# Mutating a minibinder against a clostridial nitroreductase

The target is a nitroreductase family protein from Clostridia.

Target sequence: MNFLELAKARYSVRSFKKDDIEESKLNDILEAGRVAPSACNKQPQKIFVVKSEEARAKLASVCRFTFDAPVVLVVCYDKERSWQNDLMPGYNSGETDAAIVCTHMMLEAWEQGIASCWVGWFNADEIAKALSLPENLCVCSLLPIGYATDDAAPTKLHTRIREFDDTIAFM

Starting binder: GEVEMSSTEFYNYAEDLLEKYGSVEEILESGEIAALRVIKEDGKLIYIVSKDPDASEEDKETLIDALLSLHNY

All structures and binding effects described here are computed predictions, not measurements.

## Round 1: Leu45Asp + Lys51Phe + Asn72Gln + Tyr73Ile

Binder Leu45 grazes target Ser15 and Asp151, while Lys51 has no stable partner. In the binder's tail, Asn72 touches target Val119 and hydrogen-bonds to the Gly120 and Trp121 backbone; Tyr73 lies against Trp118 and makes backbone hydrogen bonds with it and Ser12.

Against the starting design, our first incumbent, the mutant is predicted to be about equivalent, and it is not kept. Asp45 hydrogen-bonds to target Ser15, Phe51 stays idle, and Gln72 adds contact with Phe65 and Trp121. Ile73 preserves the tyrosine's contacts, suggesting that they do not require a ring.

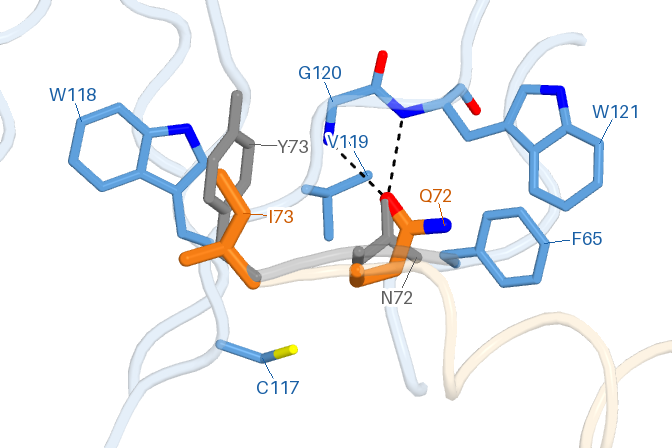
Asn72Gln and Tyr73Ile near target Phe65, Trp118 and Trp121, with old side chains gray, new ones orange and target residues blue. Here and below, any dashes link polar atoms that lie close in one sampled model; the text goes by what most predictions agree on, which may be fewer bonds.

## Round 2: Leu70Ala + Asn72Gln

Binder Leu70, in helix 3, only brushes target Arg14, and Asn72 holds the Gly120 and Trp121 backbone.

For this binder, predicted association is favored over the incumbent, so both mutations carry forward. Ala70 remains peripheral, while Gln72 hydrogen-bonds to target Gly120 and rests against Trp121. Elsewhere, binder Ser7 bonds to the Arg14 backbone, Lys40 pairs with Asp68, and Leu45 meets Phe67, although helix 3 loses some aromatic contacts. A shifted fit may explain the gain, but neither mutation can claim it alone.

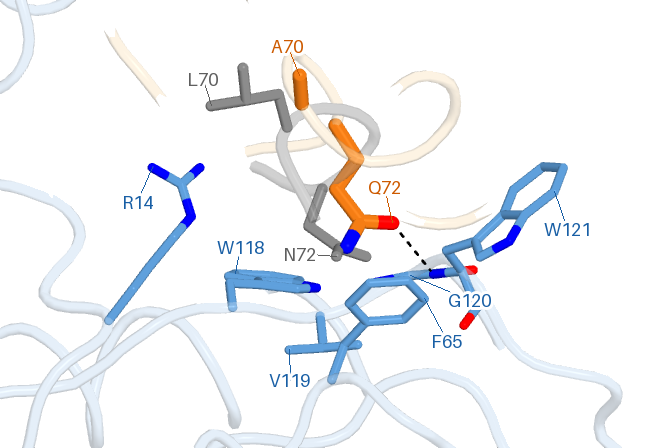
Asn72Gln and Leu70Ala near target Arg14, Gly120 and Trp121.

## Round 3: Ser7Gln + Ala66Leu + Ala70Leu + Tyr73Phe

Binder Ser7, in helix 1, hydrogen-bonds to the target Arg14 backbone. Ala66 and Ala70 skim Phe65 and Arg14 respectively, and Tyr73 contacts Ser12 and Trp118.

In this binder, the mutations are predicted to reduce binding. Phe73 keeps the tail's contacts, but Gln7 loses the hydrogen bond and neither leucine gains a firm partner. Binder Thr8 also releases target Ala153, and the Lys40 salt bridge opens. Added bulk may disturb the fit.

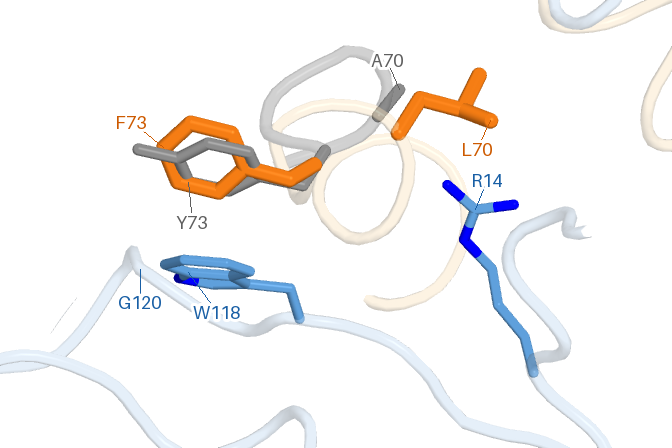
Tyr73Phe and Ala70Leu near target Arg14 and Trp118.

## Round 4: Leu45Ile + Glu58Arg

Binder Leu45, on strand 3, rests against target Phe67; Glu58, in helix 3, lies at the fringe of target Arg64.

The pair likely disfavors complex formation. The mutant cannot be placed reliably on the target, so contacts offer no explanation. Repulsion between the new arginine and target Arg64 is one possibility.

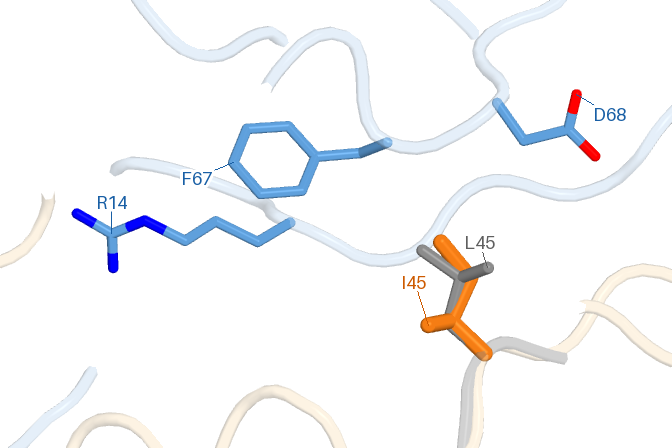
Leu45Ile near target Arg14, Phe67 and Asp68, with the variant overlaid on the earlier pose.

## Round 5: Tyr11Met + Ala70Asp

Binder Tyr11, in helix 1, lies against target Arg14 and Phe67, while Ala70 has only a glancing contact with Arg14.

If these mutations are introduced, binding is expected to weaken. Met11 touches target Arg14 and Thr155 but leaves Phe67, and Asp70 forms no salt bridge. Binder Ser7 and Glu15 each lose a hydrogen bond to the target backbone. A flat ring may suit position 11 better than a flexible chain.

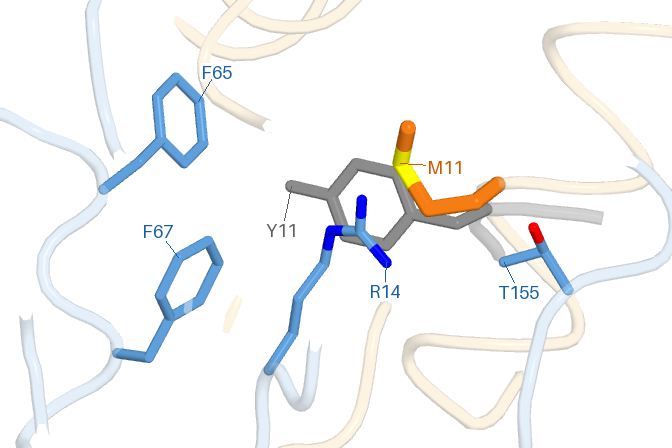
Tyr11Met near target Arg14, Phe67 and Thr155.

## Round 6: Thr62Ser + Asp65Ser

In helix 3, binder Thr62 hydrogen-bonds to target Arg64; Asp65 forms a salt bridge with that arginine and touches Phe65.

Predicted affinity after these mutations stands below the incumbent's. Ser62 keeps its hydrogen bond and Ser65 still touches target Phe65, but the salt bridge is gone. Losing the negative charge is the likeliest cause.

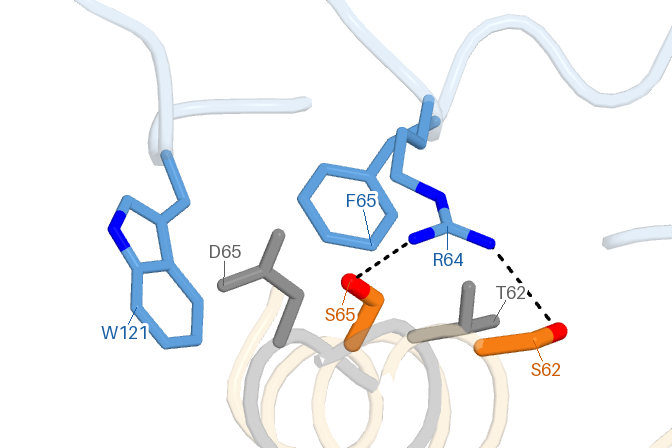
Asp65Ser and Thr62Ser near target Arg64, Phe65 and Trp121.

## Round 7: Tyr11His + Glu61Asp + Ser69Asp + Gln72Glu

Binder Tyr11 contacts target Arg14 and Phe67, and Glu61 grazes Arg64. Ser69 sits against Phe65 and Trp121, and Gln72 against Gly120 and Trp121.

Compared with the incumbent, the prediction is worse. No dependable bound arrangement emerges, so any reason is tentative. Carboxylates are costly to bury beside aromatic rings, and Glu72 cannot donate a hydrogen bond as glutamine can.

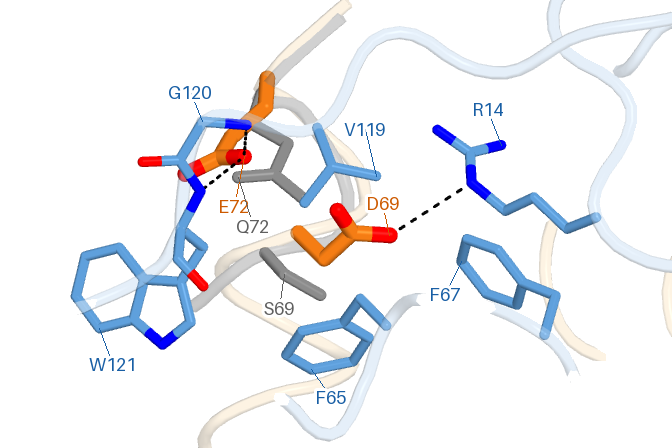
Gln72Glu and Ser69Asp with target Phe65, Gly120 and Trp121.

## Round 8: Gly43Tyr + Glu61Tyr

Binder Gly43, in a loop, just reaches target Phe16 and Thr149, while Glu61 is loosely associated with Arg64.

For the binder carrying both tyrosines, predicted association is disfavored relative to the incumbent. Tyr43 meets target Lys17, but Tyr61 finds no lasting partner. Despite some gains nearby, binder Ser7 loses its bond to Arg14 and Leu45 leaves Phe67. The new contacts may not repay those losses.

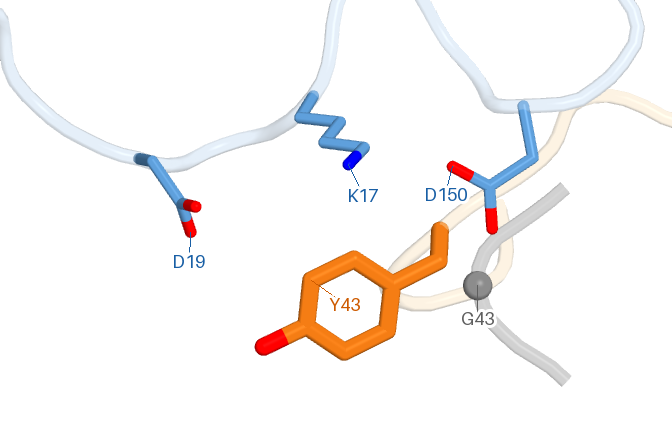
Gly43Tyr near target Lys17 and Asp150, with the old binder overlaid on the new pose.

## Round 9: Ser7Arg + Glu29Lys + Leu45Asp + Gln72His

Binder Ser7 and Gln72 hydrogen-bond to the target backbone at Arg14 and Gly120 respectively. Leu45 covers Phe67, and Glu29, in helix 2, lies outside the interface.

Here the mutations reduce predicted binding, and the binder's placement becomes too uncertain to interpret. Arg7 could crowd or repel target Arg14. Asp45 appeared in the neutral first round, so it is not always harmful.

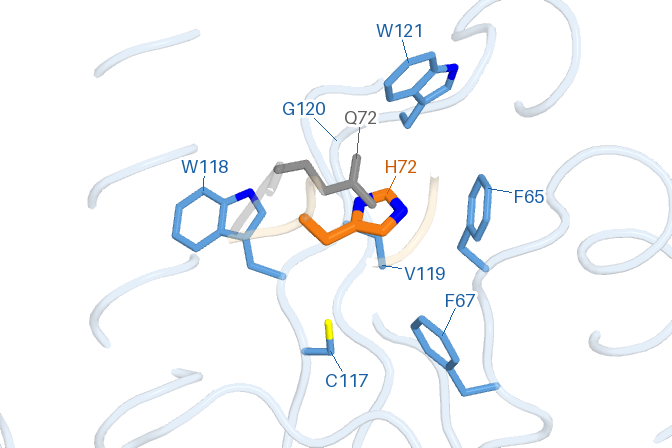
Gln72His with target Trp118, Gly120 and Trp121.

## Round 10: Ser7Tyr + Ala66Lys

Binder Ser7 bonds to the target Arg14 backbone, and Ala66 lightly touches Phe65.

The model suggests that these mutations disfavor complex formation. Tyr7 keeps the hydrogen bond and reaches target Ser15, Asp151 and Ala152, while Lys66 engages nothing steadily. As in round 3, which enlarged the same positions, binder Thr8 loses Ala153 and Lys40 loses Asp68. A big side chain can apparently gain contacts at its neighbors' expense.

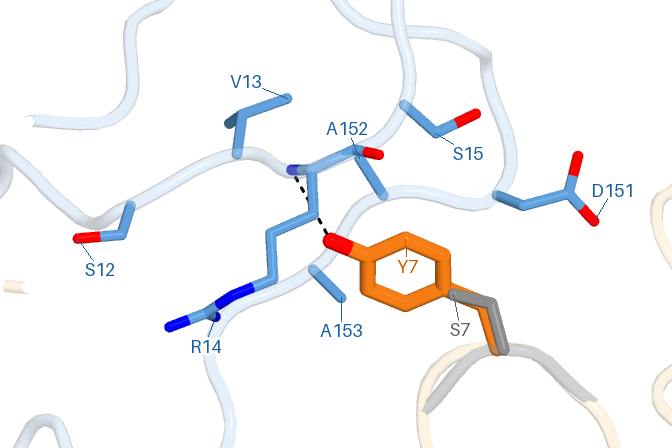
Ser7Tyr near target Arg14, Ser15 and Asp151, with the old binder overlaid on the new pose.

## Round 11: Tyr11Phe + Glu15Leu + Glu19Asp + Leu68Ile

Along helix 1, binder Tyr11 contacts target Arg14 and Phe67, Glu15 hydrogen-bonds to Thr155 and the Leu157 backbone, and Glu19 pairs with Arg160. In helix 3, Leu68 touches Trp121.

With these mutations, binding is expected to improve greatly, and the mutant becomes the incumbent. Phe11 and Ile68 keep their predecessors' partners. Leu15 trades hydrogen bonds for nonpolar contact with target Thr155, Lys156 and Leu157, and Asp19 bridges both Lys156 and Arg160. Binder Asp65 also gains a hydrogen bond to Trp121. Burying leucine probably costs less than stripping water from glutamate, though no mutation is tested alone.

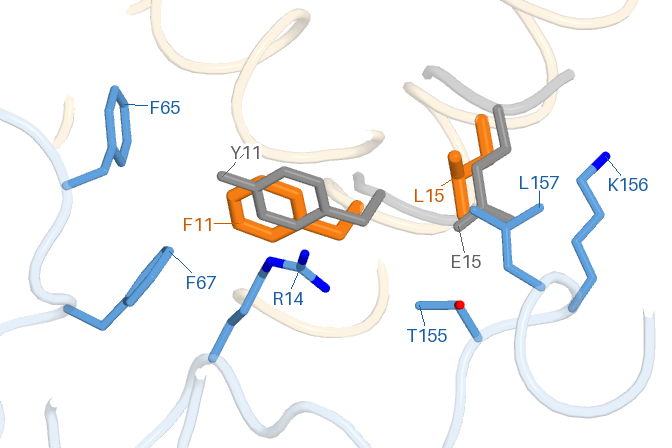
Glu15Leu and Tyr11Phe near target Arg14, Phe67, Thr155, Lys156 and Leu157.

## Round 12: Asp16Leu + Glu58Gln + Ile68Leu + Tyr73Glu

In the new incumbent, binder Asp16 and Glu58 form salt bridges with target Lys156 and Arg64 respectively. Ile68 touches Trp121, and Tyr73 contacts Ser12 and Trp118.

Modelled affinity stands far below the incumbent's. Leu68 retains its partner and Leu16 still touches target Lys156, but both salt bridges vanish. Glu73 bonds to Ser12 yet abandons Trp118, and binder Leu15 slips off Lys156 and Leu157. These losses probably add up.

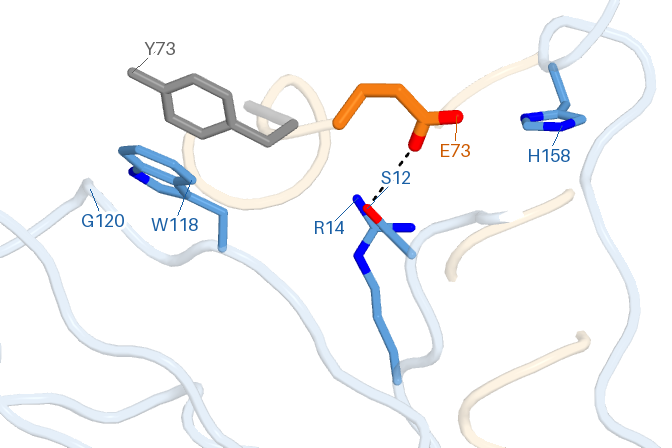
Tyr73Glu near target Ser12, Arg14 and Trp118.

## Round 13: Ser7Tyr + Asp19Asn + Thr62Ile + Ala70Pro

Binder Ser7 bonds to target Arg14, Asp19 pairs with Lys156 and Arg160, Thr62 touches Phe65, and Ala70 skims Arg14 and Leu157.

Set against the incumbent, this mutant is predicted to be far worse. The model settles on no trustworthy complex, leaving only general chemistry as a guide: Asn19 cannot form salt bridges, and proline may distort the end of helix 3.

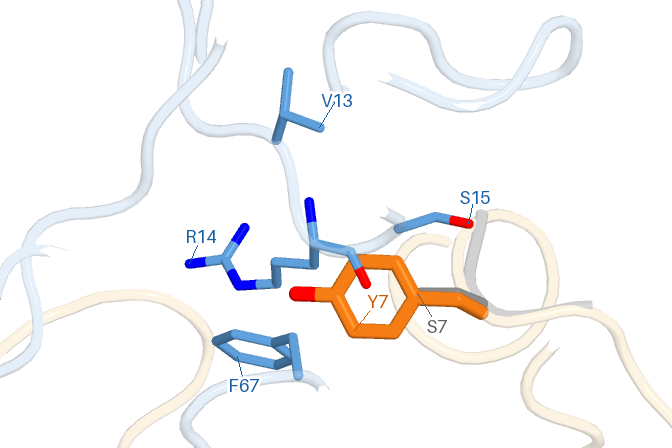
Ser7Tyr near target Arg14 and Ser15, with the variant overlaid on the earlier pose.

## Round 14: Glu61Gln + Ala66Val

Binder Glu61 now forms a salt bridge with target Arg64, and Ala66 sits against Phe65.

For this mutant, computed association is strongly disfavored relative to the incumbent. Gln61 loses the arginine. Val66 still touches target Phe65, but binder Thr62 and Asp65 lose that ring, and Asp65 loses its bond to Trp121. The branched valine may push helix 3 away just as an electrostatic anchor disappears.

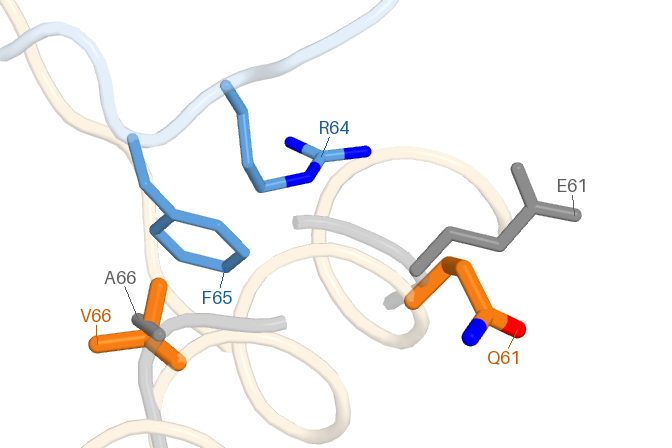
Ala66Val and Glu61Gln near target Arg64 and Phe65.

## Round 15: Leu36Phe + Glu58Tyr

Binder Leu36, on strand 2, grazes target Phe65, while Glu58 pairs with Arg64.

In this binder, the mutations are predicted to reduce binding sharply. Neither new ring holds a target contact, and binder Glu61 also loses its salt bridge to Arg64. Weakening the acidic cluster is a plausible cause, although Phe36 could also disturb the binder's fold.

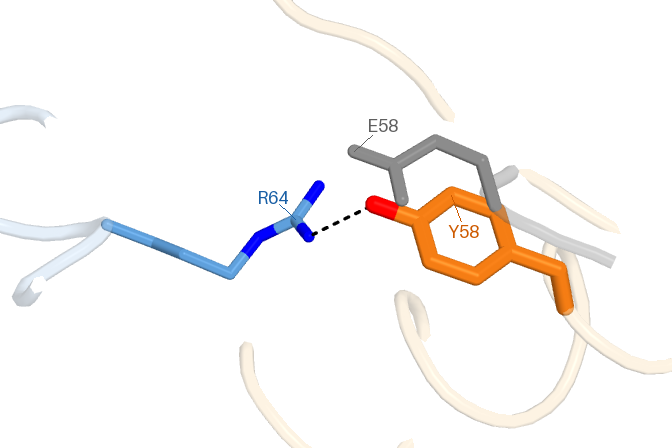
Glu58Tyr near target Arg64, with the old binder overlaid on the new pose.

## Round 16: Glu58Asp + Asp65Thr

Binder Glu58 and Asp65 both pair with target Arg64. Asp65 also touches Phe65 and hydrogen-bonds to Trp121.

By the prediction, this pair disfavors complex formation. Asp58 preserves its salt bridge, whereas Thr65 keeps the packing but loses both polar interactions. Together with round 6, this points to a need for the carboxylate at binder position 65.

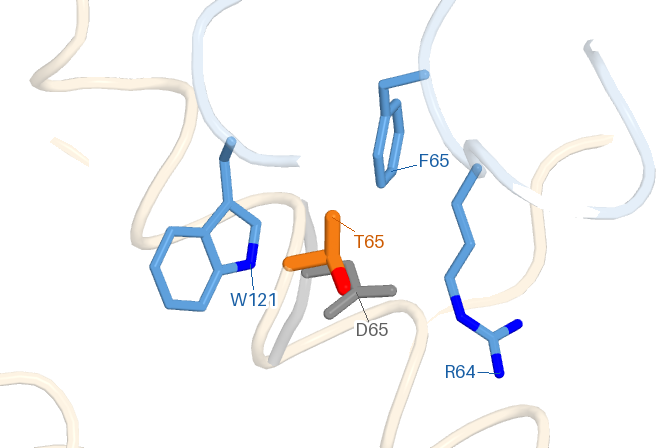
Asp65Thr near target Arg64, Phe65 and Trp121.

## Round 17: Asn12Ser + Arg37Lys

Binder Asn12, in helix 1, only brushes target Thr155 and Lys156; Arg37, on strand 2, has no stable target partner.

If both mutations are made, binding is expected to improve, and they are kept. Neither new residue holds a target contact, so local interactions do not explain the gain. Binder Ser6 and Thr8 gain contacts with target Asp151, and Val38 meets Phe65, perhaps reflecting a closer fit.

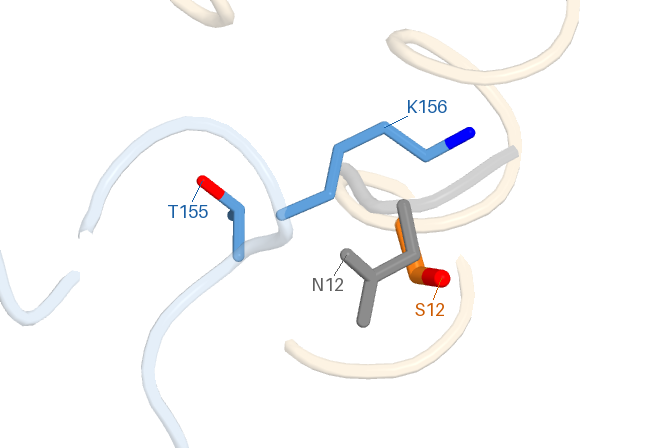
Asn12Ser near target Thr155 and Lys156.

## The resulting design

The best design combines the mutations of rounds 2, 11 and 17. It is predicted to bind far better than the starting binder, with a confidently modelled interface.

Final binder: GEVEMSSTEFFSYALDLLDKYGSVEEILESGEIAALKVIKEDGKLIYIVSKDPDASEEDKETLIDALISAHQY

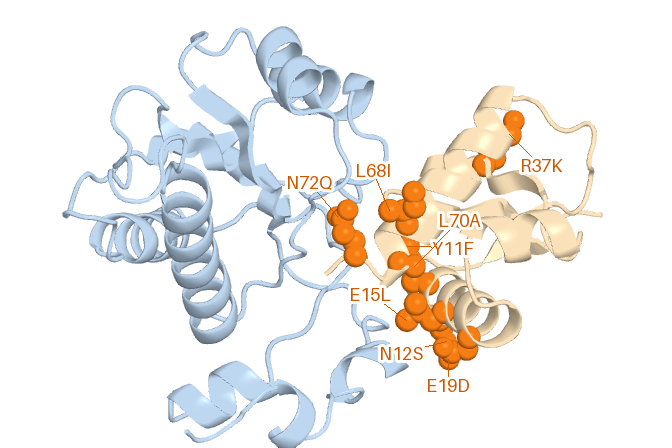
The final complex, with the target pale blue, the binder pale orange and side chains that differ from the start as orange spheres.

## What this target wants

Because mutations always come in groups, the preferences of single positions are inferences. The predictions favor acidic side chains facing the target's basic ones: binder Asp16 and Asp19 at Lys156 and Arg160, and Glu58, Glu61 and Asp65 around Arg64. Binder Lys40 supplies the opposite charge for target Asp68.

They also favor well-fitted nonpolar groups: an aromatic ring at binder position 11 against target Arg14, Phe65 and Phe67, leucine at 15 against Thr155 to Leu157, and leucine at 45 against Phe67. Binder Ile68 covers Trp121, and a hydrophobic residue at 73 covers Trp118. Binder Ser7, Thr8 and Gln72 secure the target backbone with hydrogen bonds.

The predictions discourage enlarging binder positions 7, 66 and 70, neutralizing the acidic anchors, and placing carboxylates at 69, 72 or 73 beside the target's aromatic rings.